# Design review: a minibinder for a VLRF1 release factor domain protein

The target was an Actinobacteria/chloroflexi VLRF1 release factor domain-containing protein from Glycomycetaceae.

Target sequence: MVRIRPAAGGGANVEVEPERLPKWVANFAARNGGIAAHHAEGDAWTIESNGSSNSGSLNGGTPAGDRGPGRQTAQVRWTLAGGLPAGWLLDDDPRRAAEHLRDYALEPRVIAVLLARKGAYSVGILRDGRITASKTDTAYVQGKTKAGGQSQQRFARRREGQAHAAEKRAKDAVFSVLGNAEFDALVTGGVVDGILEDPRLARLRPAVHFGDIAEPKQHLLTETAYRAIGFRILIA

Starting binder sequence: MKPEAKEFLKQMKELIRTQKGAENIRALRKFFEGSYLILEANPDASLEELRKMIEEELKKYESKMSPEAIKEIQELLNKYLS

The two are predicted to dock like this:
């Protein structure tokens, strides 16, 4: 799946599934007059095009689209934090480099996933995309008060107590699943800071965090792990 | 990096693509990445010196590699870093 979102600098952010990276690069090249250069730059793979193609116009090279005839640059990052593998670029042409990155992203891994939102959580371990251990609990914490003055204060204290209890259960569940587990990366989503402050979880270091998540049902563990092994591409 | 070292690394990338088993592939990838860093950091070392460093790196991961992969790595070492 390819997702496109505007970037702050006026470019676009694209999410690309690992299987599609080589084709995405080929399409980028075809749309932009070929690839002039590519190189590693920090934690990114930078691909520079030659310039926009005017394949739909034969009348004197009028630029197509809002970007004009200028060069485009794609900065490719693997969504899991940790950058790109050492040595992957080893003088390969851009298509071969993309194939190696695809293969690296698809290598068998053990991924831990922790998702939390509004008192609900899901935590699991996925081996090659299959859940091998998990706990999911959707605790309701009422976000509104209905009663007048004195009743609202008592109601608010009960909600706060329910939220603390839910967080404690989440911490215990996360420890039971991840505390002594061996995994290659931890992926988090939603609001997890409170949970990860538990001293028993001090060794856990999220590789990537997704701010926006759906309700953390069990199936979201698999979807989030898959999203995490894809690529993010900034086009400017 | 010496041309022989680059070719060793390129052949390691191809070897990994043919392998199976999560633990085996993970070990091979870590070995490849460590080998790349060693070879990049030592451009003036002799092939014999590089081989010794790479063999030390290999020992870190051998227990998690398949016997077939270890044999292939030894053949690559003999061909390119000897």
């Amino acid at each position: 799946m390819v997702r496109i979102r505007p970037a702050a600098g006026g470019g676009a952010n694209v999410e690309v599934e690992p299987e599609r990276l080589p084709k995405w690069v080929a399409n980028f090249a075809a749309r932009n007059g070929g690839i002039a250069a590519h190189h590693a730059e920090g934690d990114a793979w930078t691909i520079e095009s030659n310039g926009s193609s005017n394949s739909g116009s034969l009348n004197g090279g009028t630029p197509a689209g809002d970007r004009g005839p200028g060069r485009q640059t794609a900065q490719v990052r693997w969504t899991l934090a940790g950058g790109l593998p050492a040595g992957w670029l080893l003088d390969d042409d851009p298509r071969r480099a993309a194939e190696h990155l695809r293969d690296y992203a698809l290598e068998p891994r053990v991924i831990a996933v922790l998702l939390a939102r509004k008192g609900a959580y899901s935590v699991g371990i996925l081996r090659d995309g299959r859940i091998t251990a998990s706990k999911t609990d959707t605790a309701y914490v009422q976000g509104k008060t209905k009663a007048g003055g004195q009743s609202q204060q008592r109601f608010a204290r009960r909600r706060e107590g329910q939220a603390h209890a839910a967080e404690k259960r989440a911490k215990d569940a996360v420890f039971s699943v991840l505390g002594n587990a061996e995994f290659d990366a931890l992926v988090t989503g939603g609001v997890v800071d409170g949970i990860l402050e538990d001293p028993r979880l001090a060794r856990l270091r999220p590789a990537v965090h997704f701010g926006d998540i759906a309700e953390p049902k069990q199936h979201l563990l698999t979807e989030t792990a898959y999203r995490a092994i894809g690529f993010r591409i900034l086009i400017a | 990096m010496k041309p022989e070292a680059k070719e060793f690394l390129k052949q390691m990338k191809e070897l990994i693509r043919t392998q199976k088993g999560a633990e085996n592939i993970r070990a091979l990838r870590k070995f490849f990445e460590g080998s790349y860093l060693i070879l990049e950091a030592n451009p003036d070392a002799s092939l014999e010196e590089l081989r010794k460093m790479i063999e030390e790196e290999l020992k870190k991961y051998e227990s998690k590699m398949s016997p077939e992969a270890i044999k292939e790595i030894q053949e690559l070492l003999n061909k390119y870093l000897s």

Every structure and binding outcome here was predicted by modelling, and none was measured.

## The contact faces of helices 1 and 2

Engineered into the starting binder, which was the first template, Ala22→Thr and Ile25→Tyr loosened predicted binding. Both original helix 2 residues had rested against the target's Pro108. Thr22 found no lasting partner, and Tyr25 kept only the contact with target Glu107. Helix 1 also lost contacts with target His100 and Asp103, suggesting that the added bulk disturbed how the binder sat. Neither swap was kept.

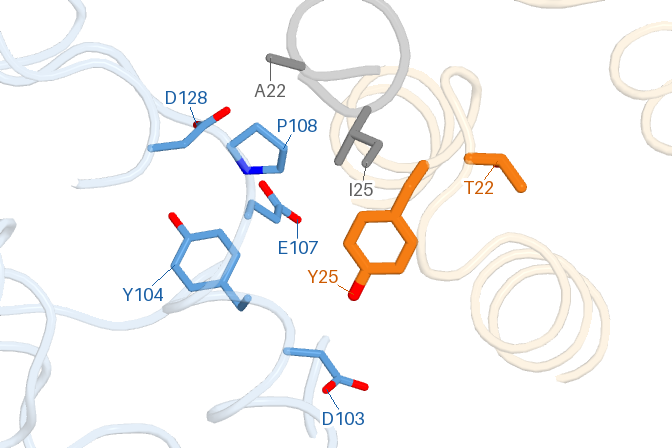
Ile25→Tyr and Ala22→Thr, with old side chains in gray, new ones in orange and target residues, including Glu107 and Pro108, in blue. Here and below, any dashes link polar atoms that lie close in one sampled model; the text follows the consensus of the predictions, so the two can differ.

The affinity of the Arg17→Asp, Ala22→Val mutant was estimated to be far lower than the template's. Arg17, on helix 1, had formed a salt bridge with target Asp103, while Ala22 had touched target Pro108. An acid facing Asp103 could have been repelled, and a branched valine could have crowded the proline, but the mutant gave no reliable complex in which to check either idea.

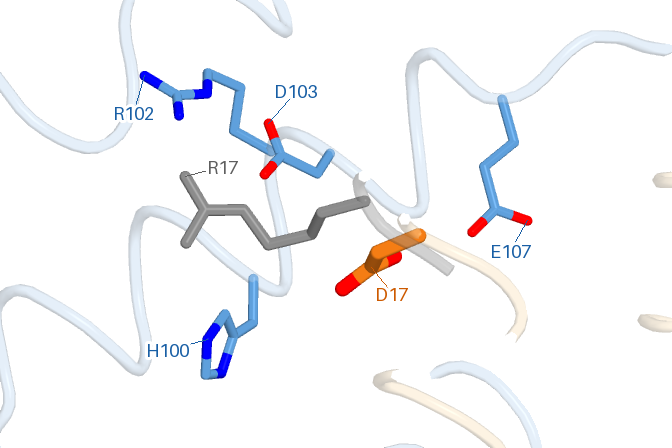
Arg17→Asp beside target His100, Arg102, Asp103 and Glu107.

When Phe32→His and Tyr36→Val were applied, the hold on the target was predicted to weaken sharply. These helix 2 rings had covered a target loop, Phe32 lying on Gly87 and Tyr36 on Ala86, Gly87 and Leu90. The mutant could not be placed with confidence. Alanine and glycine leave backbone exposed for a flat ring to cover, a role that a more polar histidine and a short valine probably filled poorly.

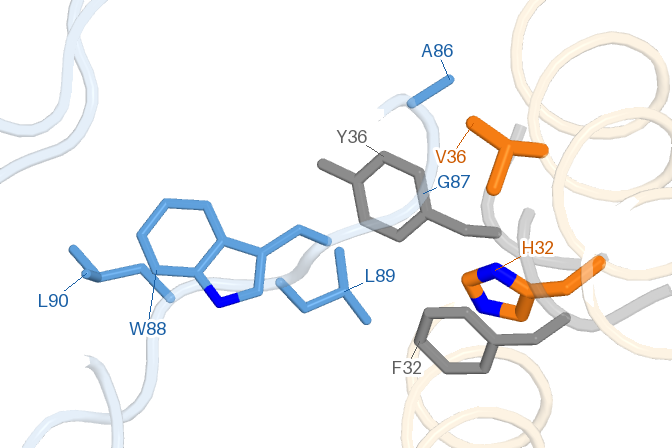
Phe32→His and Tyr36→Val at the target loop from Ala86 to Leu90.

For this binder, Lys13→Glu with Arg17→Ala greatly hindered modelled binding. Lys13 had donated a hydrogen bond to the backbone of target Trp88 and leaned on Trp88 and His100. A charged glutamate cannot donate that bond, and alanine cannot replace the bridge from Arg17 to target Asp103. No dependable binding mode emerged, and the two effects could not be separated.

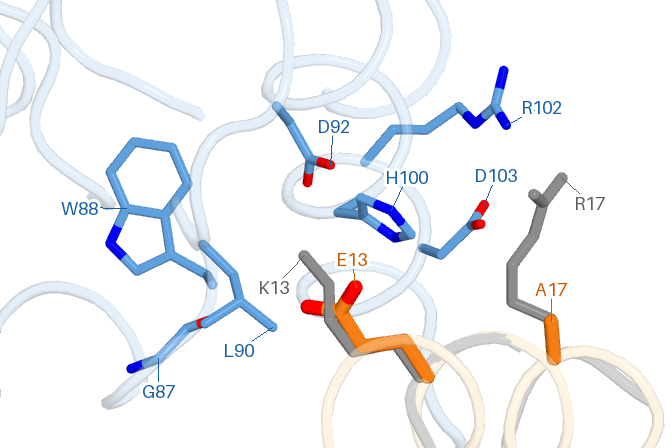
Lys13→Glu and Arg17→Ala, laid onto the template's pose, near target Trp88, Asp92, His100 and Asp103.

The next mutant carried Phe32→Tyr and Glu33→Phe; its predicted binding was greatly diminished. In the template, Phe32 had met target Gly87, and Glu33 had lain along target Pro85 and Ala86. An added hydroxyl or a new ring may have been too much for a close fit against this loop, although the mutant's position was too uncertain to say.

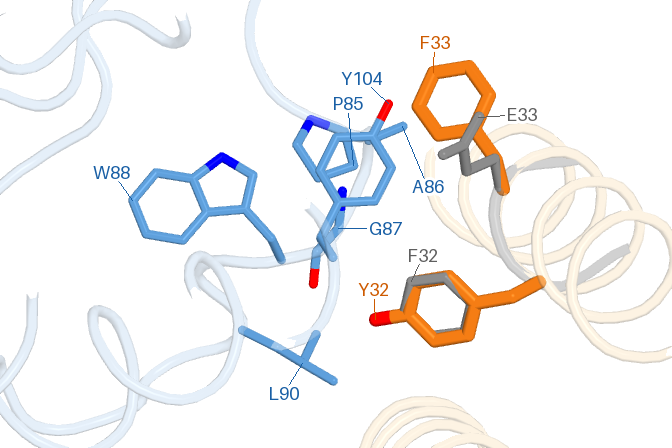
Phe32→Tyr and Glu33→Phe, laid onto the template's pose, near target Pro85, Ala86, Gly87 and Tyr104.

## Helix 1 and the target loop around Asp91

When Lys6→Arg and Lys10→Glu were introduced into the template, predicted binding was left essentially unchanged. Lys10 had pressed on target Leu90, which Lys6 only grazed. In the mutant the binder shifted, so that Glu10 met target Leu89 and Arg6 brushed it. Binder Lys13 lost its hydrogen bond to target Trp88, while helix 2 gained packing against target Val110 and Glu107. Gains and losses may have cancelled, and the starting design remained the template.

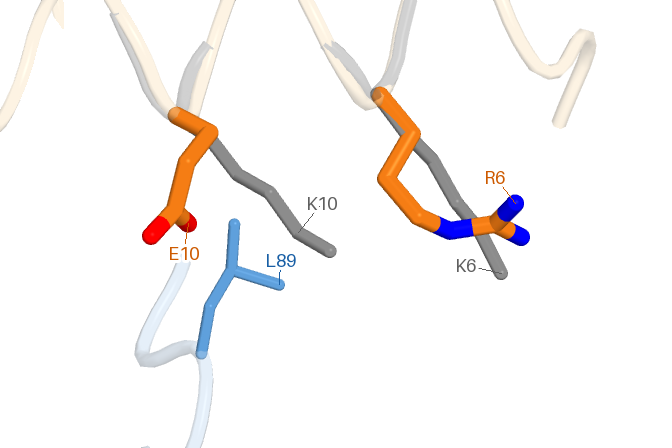
Lys6→Arg and Lys10→Glu near target Leu89, with the old binder laid onto the new pose.

Engineered into the template, Lys6→Arg and Arg17→Pro tightened predicted binding. This time Arg6 lay against target Asp91 and formed a salt bridge with it. Pro17 gave up the bridge to target Asp103, but also removed a positive charge from beside target Arg96 and Arg102. New hydrogen bonds joined binder Lys13 and Glu33 to the target backbone at Leu89 and Ala86, and binder Glu14 to target His100.

Neither swap could be credited alone, but the Asp103 bridge was evidently dispensable here, so its loss was unlikely to be the whole explanation for the earlier Arg17 mutants. Both swaps were carried forward.

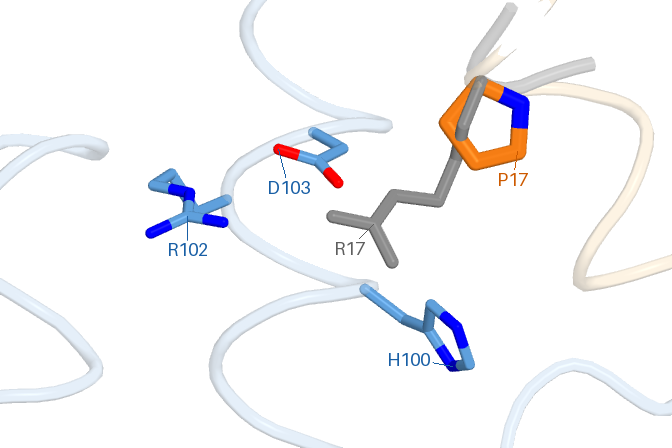
Arg17→Pro beside target His100, Arg102 and Asp103.

## Contacts at target Glu107 and along the Ala86–Asp91 loop

The Ile25→Tyr mutant's affinity was estimated to be far lower than that of the new template. Ile25 had touched target Glu107, and the tyrosine reached Pro108 as well. However, the recently gained backbone hydrogen bonds from binder Lys13 and Glu33 disappeared. The large ring seemed to win local contact at the expense of the fit elsewhere, and isoleucine stayed.

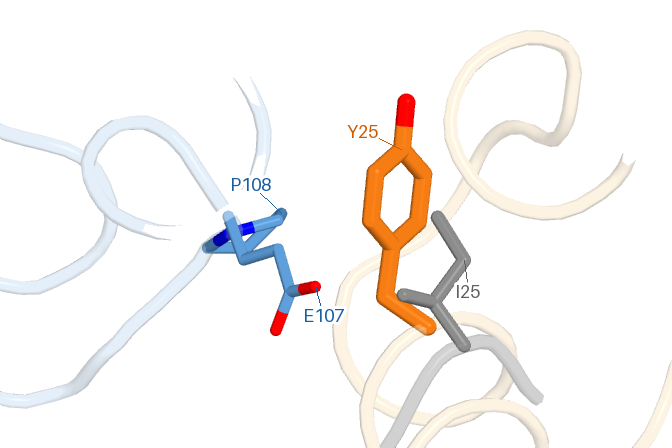
Ile25→Tyr against target Glu107 and Pro108.

When Arg6→Lys and Ile16→Val were applied, the interaction was predicted to weaken. Lys6 kept the salt bridge to target Asp91 but lacked arginine's packing against it, and Val16, like Ile16, only skimmed target Glu107. The same backbone hydrogen bonds from binder Lys13 and Glu33 were lost. This hinted that arginine's broad guanidinium group offered more than charge, though the valine could also have been responsible. Both swaps were dropped.

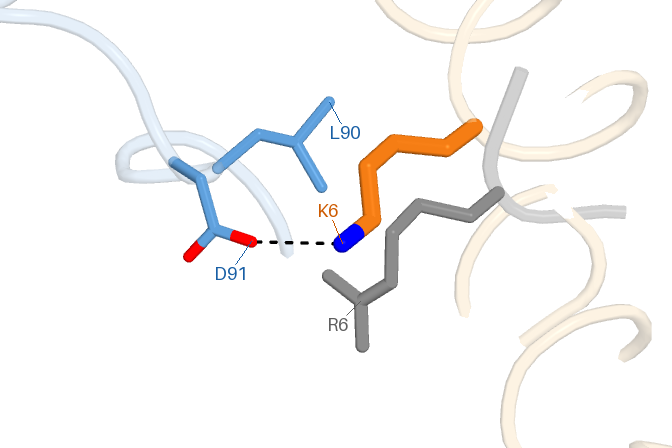
Arg6→Lys beside target Leu90 and Asp91.

For this binder, Tyr36→Val alone severely hindered computed binding. The tyrosine had spread over target Ala86 and Gly87, and without it no convincing complex formed. Valine was probably too short to cover that surface. This swap could therefore have been enough to explain the earlier loss alongside Phe32→His.

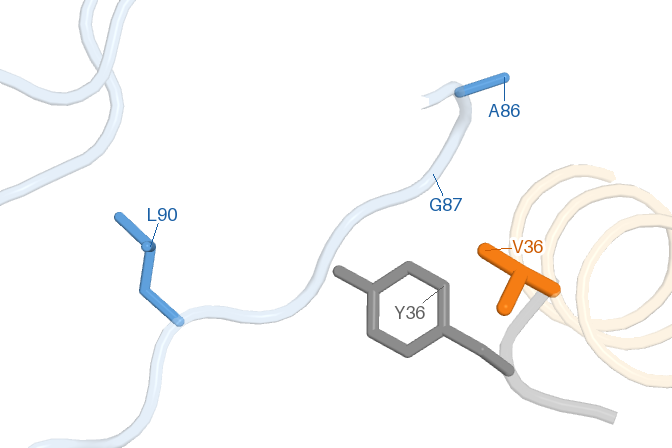
Tyr36→Val facing target Ala86, Gly87 and Leu90.

## Helix 1, its helix 2 neighbours and the periphery

Another mutant combined Ile16→Leu with Ser63→Gly; its predicted binding was enhanced. Ile16 had made marginal contact with target Glu107, whereas Leu16 had no consistent target partner, and neither did serine or glycine at position 63 in a binder loop. The contacts did not explain the gain. Both swaps entered the template.

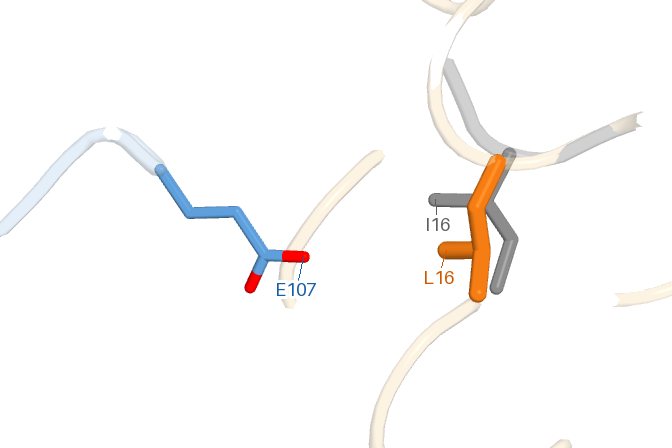
Ile16→Leu near target Glu107.

When Lys10→Met and Ile25→Glu were introduced into this template, modelled binding was drastically weakened. Lys10 had lain against target Leu90 and Asp91, pairing with the latter's charge, and Ile25 had sat on target Glu107 and Pro108. The mutant had no trustworthy placement. Methionine could not keep the salt bridge, and glutamate would have put an acid beside Glu107, so either swap might have done the damage.

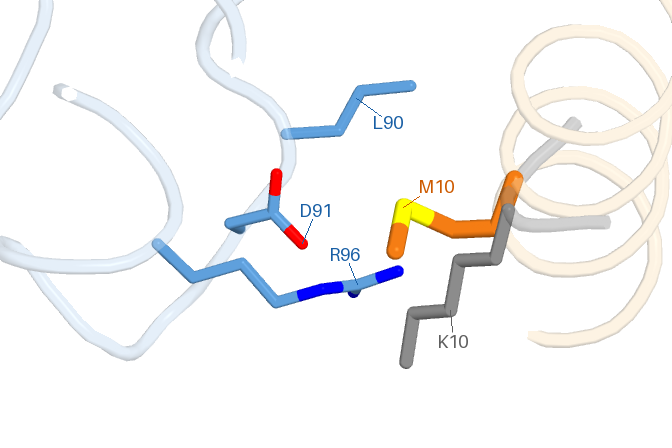
Lys10→Met beside target Leu90, Asp91 and Arg96.

Engineered into the template, Glu14→Asp and Tyr36→Val greatly loosened predicted binding. Glu14 had formed a salt bridge with target Arg96, Tyr36 had covered target Ala86 and Gly87, and the mutant's binding mode was unresolved. The shorter acid may have struggled to reach Arg96, but Tyr36→Val had already caused a large loss alone, so little could be concluded about Asp14.

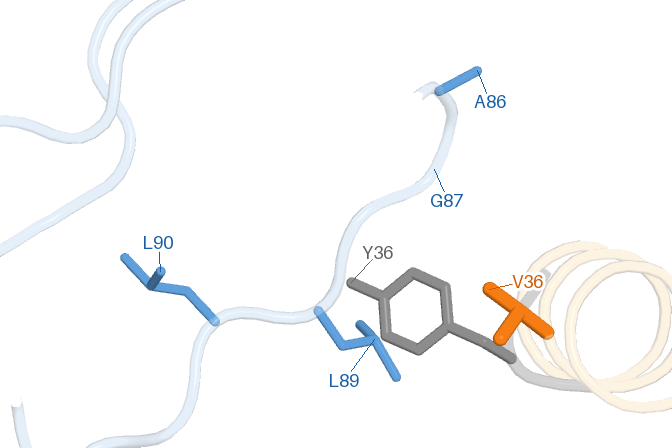
Tyr36→Val near target Ala86, Gly87, Leu89 and Leu90.

The Lys13→Gln mutant's affinity was estimated to be higher than the template's. Lys13 had bonded to the target backbone at Trp88 and Leu89, touched Leu90 and His100, and formed a salt bridge with Asp92. Gln13 kept the Trp88 hydrogen bond and nestled against Trp88 and His100. Binder Arg6 traded its Asp91 bridge for a hydrogen bond to the backbone of target Leu90, a residue that binder Phe32 now also reached.

A neutral amide may have suited this site because it can donate a hydrogen bond without the cost of stripping water from a charge. The swap was retained.

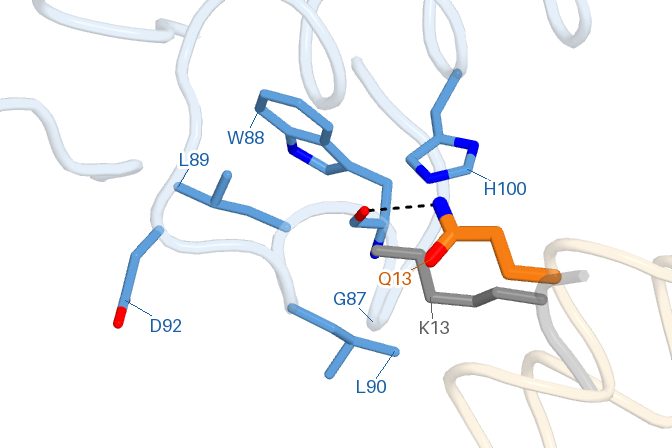
Lys13→Gln among target Trp88, Leu89, Leu90, Asp92 and His100.

When Glu75→Lys was applied, binding was expected to persist about unchanged. Neither side chain at this helix 4 position engaged the target steadily, which probably explained why reversing the charge mattered so little. The swap was not adopted.

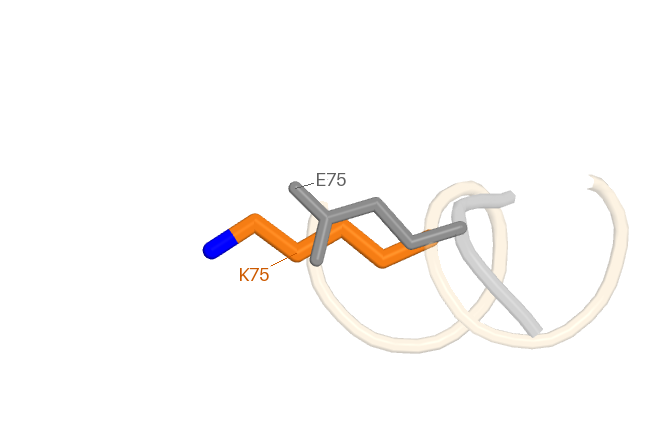
Glu75→Lys, with no target residue close enough to be drawn.

## The whole interface

The best design carried Lys6→Arg, Lys13→Gln, Ile16→Leu, Arg17→Pro and Ser63→Gly. It was predicted to bind far better than the starting binder, with a confidently modelled interface.

Final binder sequence: MKPEAREFLKQMQELLPTQKGAENIRALRKFFEGSYLILEANPDASLEELRKMIEEELKKYEGKMSPEAIKEIQELLNKYLS

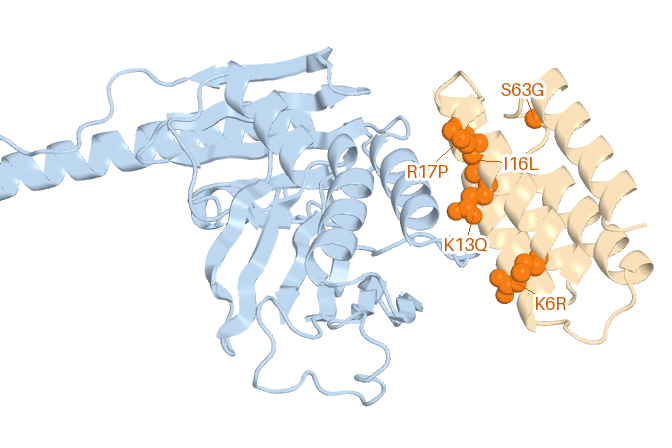
The final complex, with the target in pale blue, the binder in pale orange and the side chains that differ from the start as orange spheres.

The predictions favored holding the target's Pro85–Asp91 loop with two helices. On binder helix 1, that meant arginine at 6 against target Leu90, lysine at 10 paired with target Asp91, and a neutral hydrogen bond donor, glutamine, at 13 beside target Trp88 and His100. Binder Glu14 supplied an acid for target Arg96. Arg6, Leu16, Pro17 and Gly63 all entered the binder in paired swaps, so their individual value remained uncertain.

On helix 2, the clearest preferences were for a tyrosine ring at 36 over target Ala86 and Gly87, and a moderately sized aliphatic side chain, isoleucine, at 25 against target Glu107 and Pro108. The best binder also kept Phe32 and Glu33 on the loop, a small Ala22 by target Pro108, and the untested Arg26 and Arg29 paired with target Asp184 and Glu107.

The predictions argued most directly against shrinking binder position 36 to valine or enlarging 25 to tyrosine. Larger residues at 22, acids at 13, 17 or 25, methionine at 10 and the replacements at 32 and 33 were also disfavored, but only as parts of double mutants.